# Side-chain swaps in a nanobody against a DUF192 protein

The target is a DUF192 domain-containing protein from an Actinomycetes bacterium.

Target sequence: MTKRLVSVASGSVVAGCVREATTALQRSRGLLATPRLIPGECLLISGGFGLRLGASVHTFGMTYPIDVLFCDRRWKVVHRITAMLPNRLSRWVFTARHIVELPAGTVTSGPLEGDRLRLEP

Starting nanobody, numbered sequentially: DVQLVESGGGLVHPGGSLRLSCAASGRTVSTLDMGWFRQAPGKDREFVAAIFAVVGRTYYADSVQGRFTISRDNDKNSVYLQMNSLKPEDTAVYYCAAGEASRILSPTYTFAYWGRGTQVTVSS

A model of the two together, with the target as the first chain:
């Protein structure tokens, strides 16, 4: 069953096919360990206990840009990076508990900081 | 496949300094995310400091920011924790930890390898 990620307020589908990082390698390496995302896909990294102090994301070793959403425990977008280039390091996002990586250009117009998302079965 | 051995603990007066060492074997420290954690009696283990493989990025718990410095010596395959301006509340067993290098930098993210710990006591 493929899950999808939607904006609560607008009902818009942010990603119609959510790939969850399910192994330690996938969680640690992100897109480096998995096939490149296609339009409509996202990679979801949820840390549970592993993200209790927030997180930072980097793109060292990548060859293409991505969009990144950082969400808190309640799925509110607390930080967003559009078209994050290879060889970059994000700021530390102390409240991040879910990190969503998407093809560059996916979230240019939204979701915005403050928007709430929902993961649907 | 990674073994970690801490050293450098001891008894020190408030305001003093100690340097903890963590010698690694099995893997090169430059390919690992490395960290220090501590546990005081009756408390949960808490994060102290981390040095991540990517560009040597460091992160510190608020309670030690400005007083503690984590560093890496690739030639000795070791990680260090320089502890200055020590306070009684820094008294704890200090553990070195290591995990696979990650695109997600988090101080509480999965650390798979742990040392046995070294005691630090700050007392007048």
């Amino acid at each position: 069953m493929t899950k999808r990620l939607v904006s609560v307020a607008s009902g818009s589908v942010v990603a119609g096919c959510v790939r969850e990082a399910t192994t330690a390698l996938q969680r640690s390496r992100g897109l480096l360990a998995t096939p490149r995302l296609i339009p409509g896909e996202c990679l979801l990294i949820s840390g549970g206990f592993g993200l209790r102090l927030g997180a930072s994301v980097h793109t060292f070793g990548m060859t293409y840009p991505i969009d990144v959403l950082f969400c808190d425990r309640r799925w509110k977008v607390v930080h967003r990076i559009t078209a994050m280039l290879p060889n970059r390091l994000s700021r530390w996002v102390f409240t991040a508990r879910h990190i969503v990586e998407l093809p560059a250009g996916t979230v240019t117009s939204g979701p915005l900081e403050g928007d709430r998302l929902r993961l649907e079965p | 496949d990674v073994q970690l051995v801490e050293s450098g603990g001891g008894l020190v007066h408030p305001g003093g300094s100690l340097r903890l060492s963590c010698a690694a074997s099995g893997r090169t420290v430059s390919t690992l995310d490395m960290g220090w954690f501590r546990q005081a009696p009756g408390k949960d283990r808490e994060f102290v400091a981390a040095i991540f493989a990517v560009v040597g990025r460091t992160y510190y718990a608020d309670s030690v920011q400005g007083r503690f410095t984590i560093s890496r010596d690739n030639d000795k395959n070791s990680v260090y924790l320089q502890m200055n301006s020590l306070k009684p509340e820094d008294t704890a067993v200090y553990y070195c930890a290591a995990g696979e290098a990650s695109r997600i930098l988090s101080p509480t993210y999965t650390f798979a390898y742990w040392g046995r710990g070294t005691q630090v006591t700050v007392s007048s």

Every structure and outcome here is computed, so a prediction, not an assay, decides each verdict.

1. The first step swaps R to E at binder position 57, A to L at 101, I to L at 104 and S to M at 106. In the parent (the best design so far), CDR2's R57 rests on target L89. In CDR3, A101 has no steady partner, I104 meets target I45 and I99, and S106 hydrogen-bonds to the target backbone at G50 and G54. With these swaps, the binder is predicted to grip the target worse. It has no reliable pose, so its contacts are unknown. Methionine cannot make serine's side-chain hydrogen bonds, which may contribute. The parent stays.

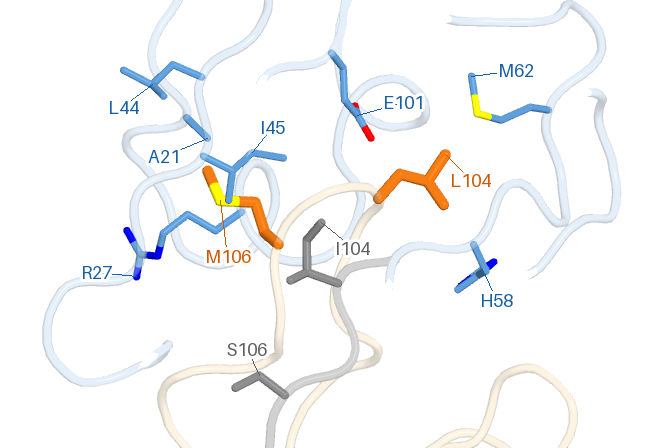
I to L at 104 and S to M at 106, laid onto the parent's pose near target R27, I45 and H58, with old side chains gray, new ones orange and target residues blue. The close-ups each come from a single predicted structure, whose polar contacts are dashed; the text goes by what most predictions agree on, which may be fewer bonds.

2. Next come V to I at position 54, S to Y at 102, L to S at 105 and Y to S at 109. These residues touch target F60, S28, W92 and R27 respectively, among others. Within the binder, the changes decrease its predicted affinity. No convincing complex emerges, and the parent stands. Two serines in place of large side chains probably give up useful nonpolar surface.

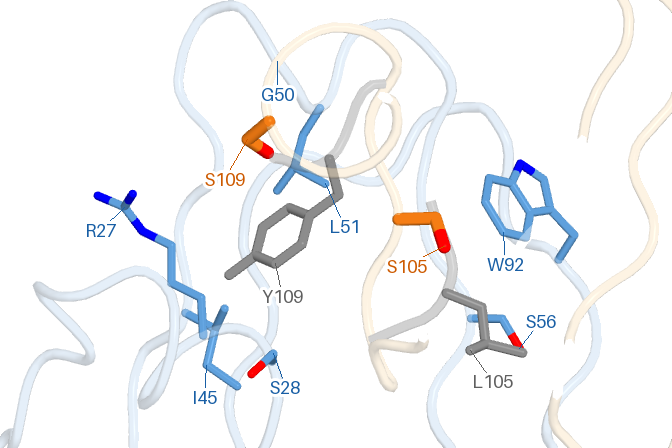
L to S at 105 and Y to S at 109, with target R27, G50, S56 and W92.

3. This step tries F to Y at position 52, I to Y at 104, S to N at 106 and T to S at 108. F52 grazes target W92, I104 lies against target I45 and I99, and S106 and T108 hydrogen-bond to the target's glycine-rich loop around G50. Given these swaps, the binder is predicted to bind better. Y104 keeps both isoleucine partners, adds target R27, S28, G30 and V57, and hydrogen-bonds to target E101. Y52 meets target H58 and S108 bonds to the target's G48 backbone, while N106 makes only light contact. Tyrosine plausibly suits a greasy site with an acid in reach, though the credit cannot be divided. All four carry forward.

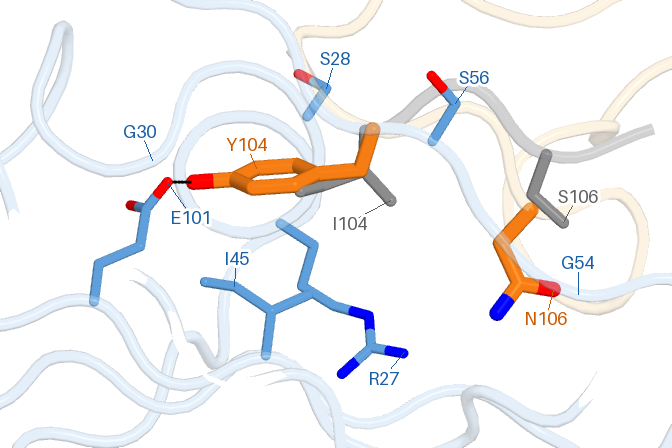
I to Y at 104 and S to N at 106, with target R27, I45, G54 and E101.

4. The swaps are Y to W at position 59, Y to L at 104, L to F at 105 and N to Y at 106. Y59 and L105 both lean on target W92, Y104 bonds to target E101, and N106 skims the glycine-rich loop. Honestly, this mutant looks like a big step backward in the prediction. It finds no trustworthy pose and is dropped. Leucine cannot hydrogen-bond to the glutamate, and three larger aromatics may crowd the interface.

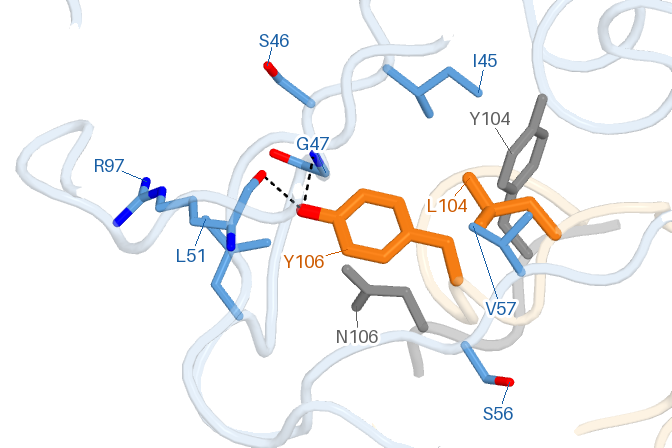
Y to L at 104 and N to Y at 106, with target I45, G47, S56 and V57.

5. Here the swaps are Y to H at position 104 and Y to R at 109. Y104 spans the target site from I45 to E101, and Y109 lies against target R27 and I45. What is modeled appears to impair binding severely. The binder cannot be placed with confidence, so the parent remains. Histidine may be too short to do tyrosine's job, and the new arginine could repel target R27.

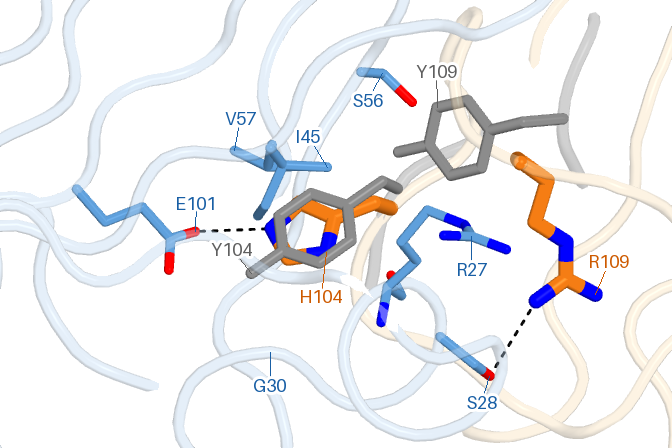
Y to H at 104 and Y to R at 109, with target R27, I45 and E101.

6. This step pairs Y to H at position 104 with P to V at 107. Y104 has its bond to target E101, and P107 sits against target L53 and W92. The pair renders the binder far less sticky in the prediction. Again there is no dependable pose, and the parent is kept. Histidine is common to this step and the last, which makes it a suspect, but losing proline could also loosen CDR3.

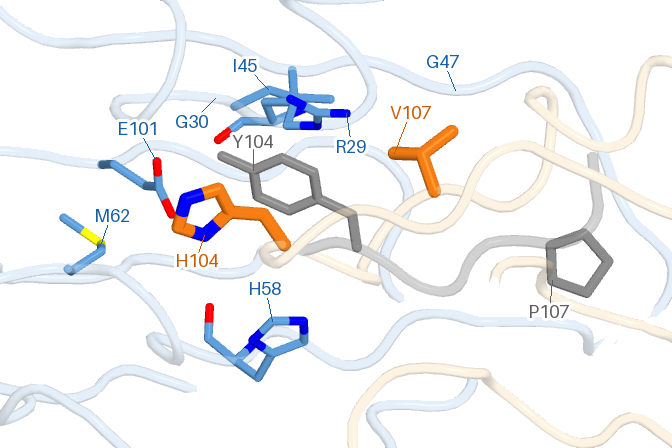
Y to H at 104 and P to V at 107, laid onto the parent's pose near target I45, H58 and E101.

7. Two swaps fall in CDR2: V to L at position 55 and Y to Q at 59. V55 touches target F60 and L89, and Y59 rests on target W92. With these, the binder is predicted to grip the target far better. L55 keeps F60 but not L89, while Q59 stays against W92 and adds a hydrogen bond to the target's L53 backbone. A flexible amide may serve both partners, and leucine may cover the phenyl ring better. Neither is tested alone, and both join the parent.

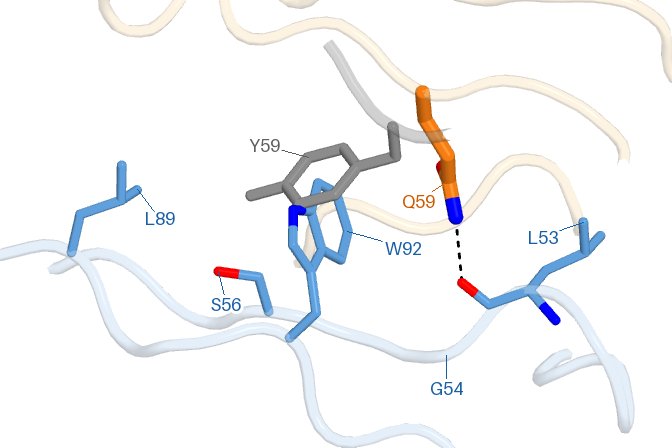
Y to Q at 59, with target L53, G54 and W92.

8. Now come A to P at position 101, S to Q at 102 and Y to V at 109. A101 brushes target R29, S102 hydrogen-bonds to target S28 and H58, and Y109 now lies on target F49. Within the binder, these changes leave predicted affinity about the same. P101 makes a backbone hydrogen bond to target R29, and S108 gains one to target G50. Q102 still touches S28 but loses the bond to it, and V109 only grazes target G48. Gains and losses may cancel, and the parent is unchanged.

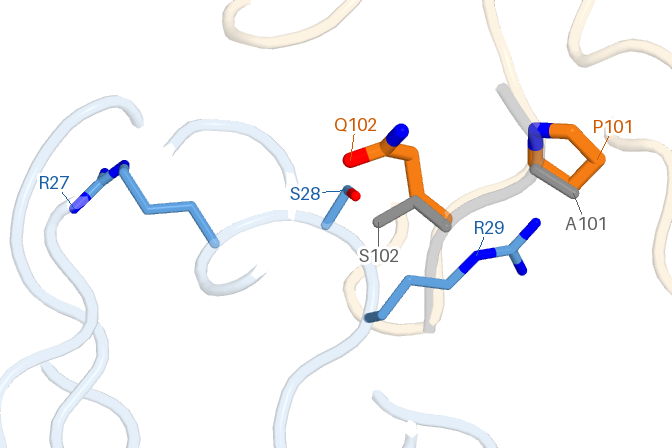
A to P at 101 and S to Q at 102, with target R27, S28 and R29.

9. This step makes S to I at position 102, Y to P at 104, L to Y at 105 and S to N at 108. S102 bonds to target S28, Y104 to E101 and S108 to G48, while L105 pairs backbones with target S56. Given these swaps, the binder is expected to bind far worse. No credible pose results, and the variant is set aside. Proline removes the aromatic ring and may distort a stretch whose backbone bonds directly to the target.

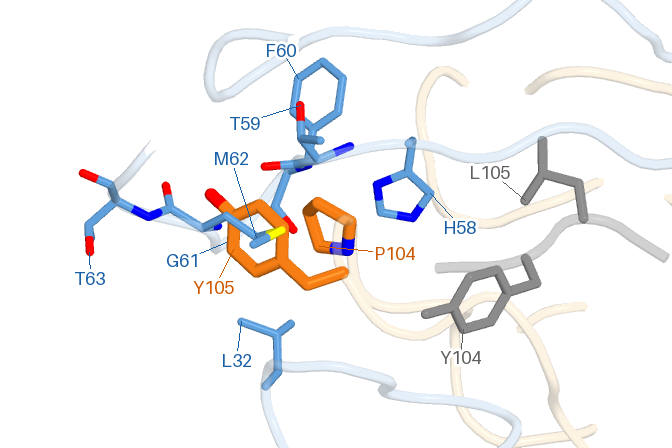
Y to P at 104 and L to Y at 105, laid onto the parent's pose near target L32, H58 and F60.

10. The swaps are A to P at position 101, Y to V at 109 and T to G at 110. A101 just reaches target R29, Y109 rests on target F49, and T110 has no steady contact. Honestly, the modeled mutant looks like a wash. P101 skims target S28 and R29, V109 skims target R27 and F49, and G110 remains out of contact. These positions seem peripheral enough to tolerate change. The parent stays.

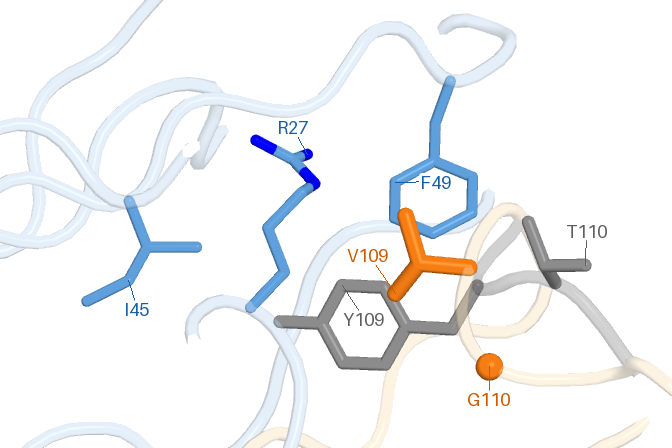
Y to V at 109 and T to G at 110, with target R27, I45 and F49.

11. Next are Y to F at position 52, L to G at 55, L to S at 105 and A to D at 112. Y52 and L105 touch target W92, L55 covers target F60, and A112 has no regular partner. The modeled swaps appear to impair binding heavily. With no reliable complex, the variant goes no further. Removing both leucines probably uncovers the two aromatic rings, though the other swaps cannot be excluded.

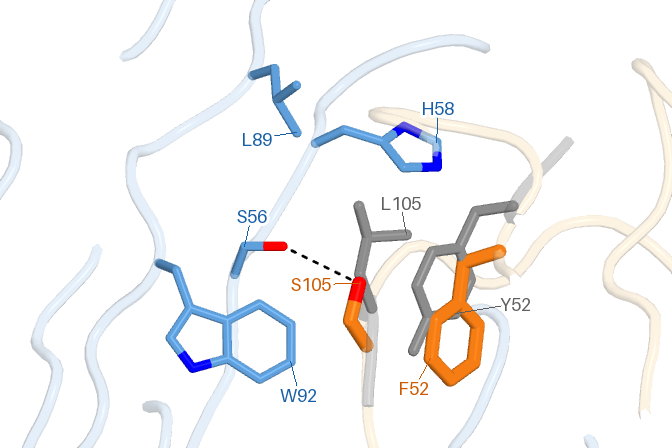
Y to F at 52 and L to S at 105, with target S56, H58, L89 and W92.

12. This step combines A to P at position 101, S to Q at 102 and T to G at 110. A101 grazes target R29, S102 bonds to target S28 and H58, and T110 has no steady partner. The trio renders the binder stickier in the prediction. The swapped residues gain no contacts, but N106 and S108 both pick up hydrogen bonds to the target's G50 backbone, while R103 loses touch with target M62. Proline and glycine may help CDR3 settle into a better shape. Steps 8 and 10 each held two of these swaps plus valine at 109, so either the full trio or keeping Y109 may matter. All three carry forward.

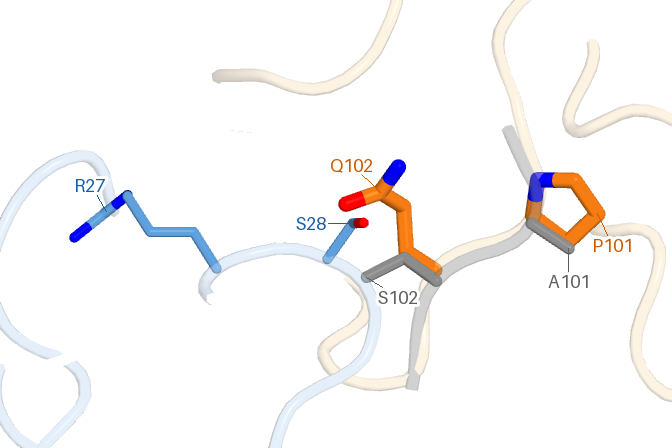
A to P at 101 and S to Q at 102, with target R27 and S28.

13. The swaps are R to L at position 103 and S to T at 108. R103 forms a salt bridge with target E101 and hydrogen-bonds to the target backbone at S28, R29 and H58. S108 touches target F49 and bonds to G50. With this pair, the binder is predicted to grip far worse. No believable pose remains, and the parent holds. The starting design accommodated threonine at 108, so the lost arginine is the likelier cause.

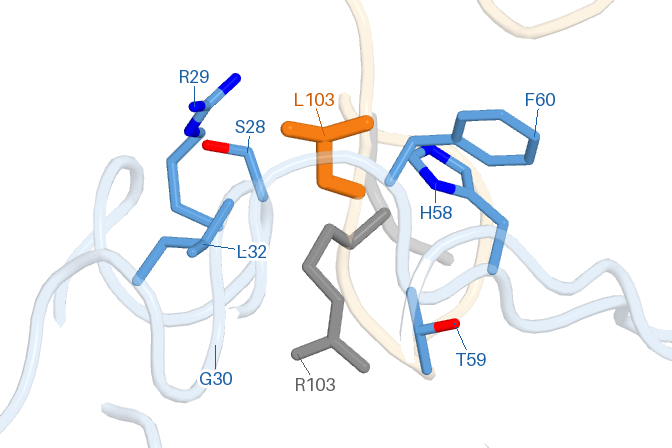
R to L at 103, laid onto the parent's pose near target S28, R29, L32 and H58.

14. Here come Y to R at position 104, L to I at 105 and Y to M at 109. Y104 reaches target I45, I99 and E101, L105 meets target S56 and W92, and Y109 meets target F49. Within the binder, these changes sharply decrease predicted affinity. The pose is uncertain, and the parent is retained. Arginine could in principle pair with the glutamate, but it may suit the nonpolar neighbors poorly and compete with the binder's R103.

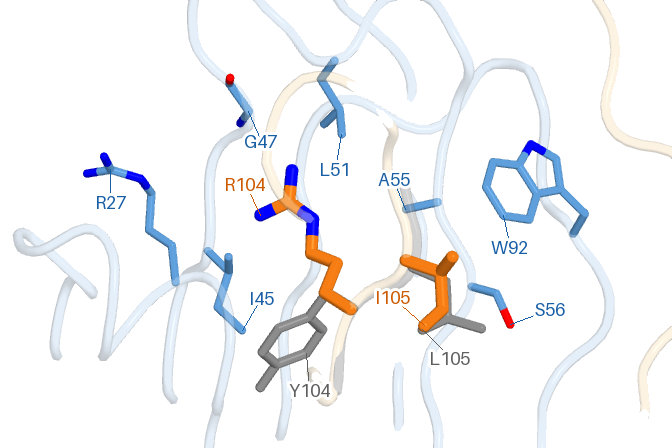
Y to R at 104 and L to I at 105, with target R27, I45, S56 and W92.

15. This step swaps V to G at position 54 and Y to F at 104. V54 lies against target H58 and F60, and Y104's hydroxyl bonds to target E101. Given these swaps, the binder is predicted to bind far worse. It has no well-defined pose and is discarded. Phenylalanine lacks only the hydroxyl, which hints that this bond matters, but stripping away the valine side chain could also explain the loss.

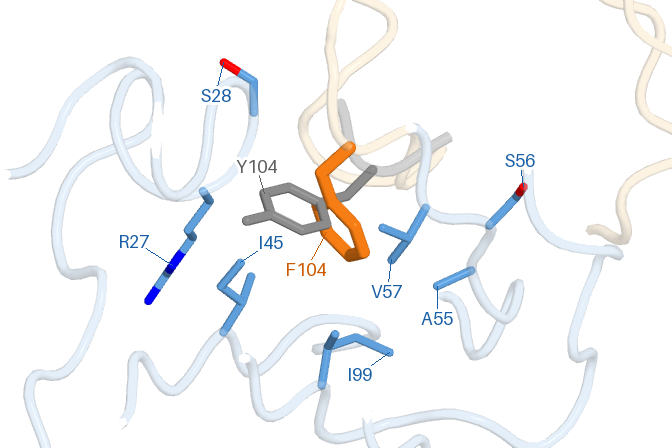
Y to F at 104, with target R27, I45, V57 and I99.

The best design overall comes from step 12 and carries the swaps from steps 3, 7 and 12. It is predicted to bind far better than the start, with a confidently modeled interface.

Final sequence: DVQLVESGGGLVHPGGSLRLSCAASGRTVSTLDMGWFRQAPGKDREFVAAIYAVLGRTQYADSVQGRFTISRDNDKNSVYLQMNSLKPEDTAVYYCAAGEPQRYLNPSYGFAYWGRGTQVTVSS

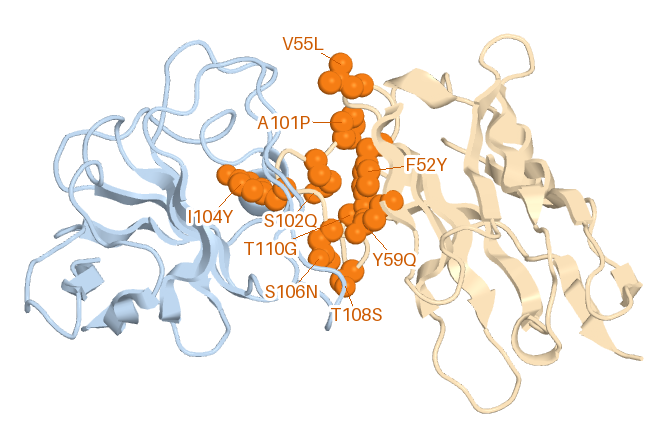
The whole final complex, with the target pale blue, the binder pale orange and side chains that differ from the start as orange spheres.

So what does this target want? The predictions favor a CDR3 anchored by arginine at 103 and tyrosine at 104. Both engage target E101, and the tyrosine ring also meets target I45, V57 and I99. They favor leucine at 105, against target S56 and W92, and proline at 107, against target L53. Small polar residues at 106 and 108 hydrogen-bond to the backbone of the target's glycine-rich loop. In CDR2, the favored arrangement is aliphatic side chains at 54 and 55 over target F60, with glutamine at 59 between target W92 and the L53 backbone.

Positions 101, 102, 109 and 110 are more forgiving, and the best prediction has proline, glutamine, tyrosine and glycine there. The things to avoid are replacing R103, Y104 or L105, putting bulk at 106, and cutting 54 or 55 down to glycine. Every swap was tested in company, so these are inferences about what the predictions favor.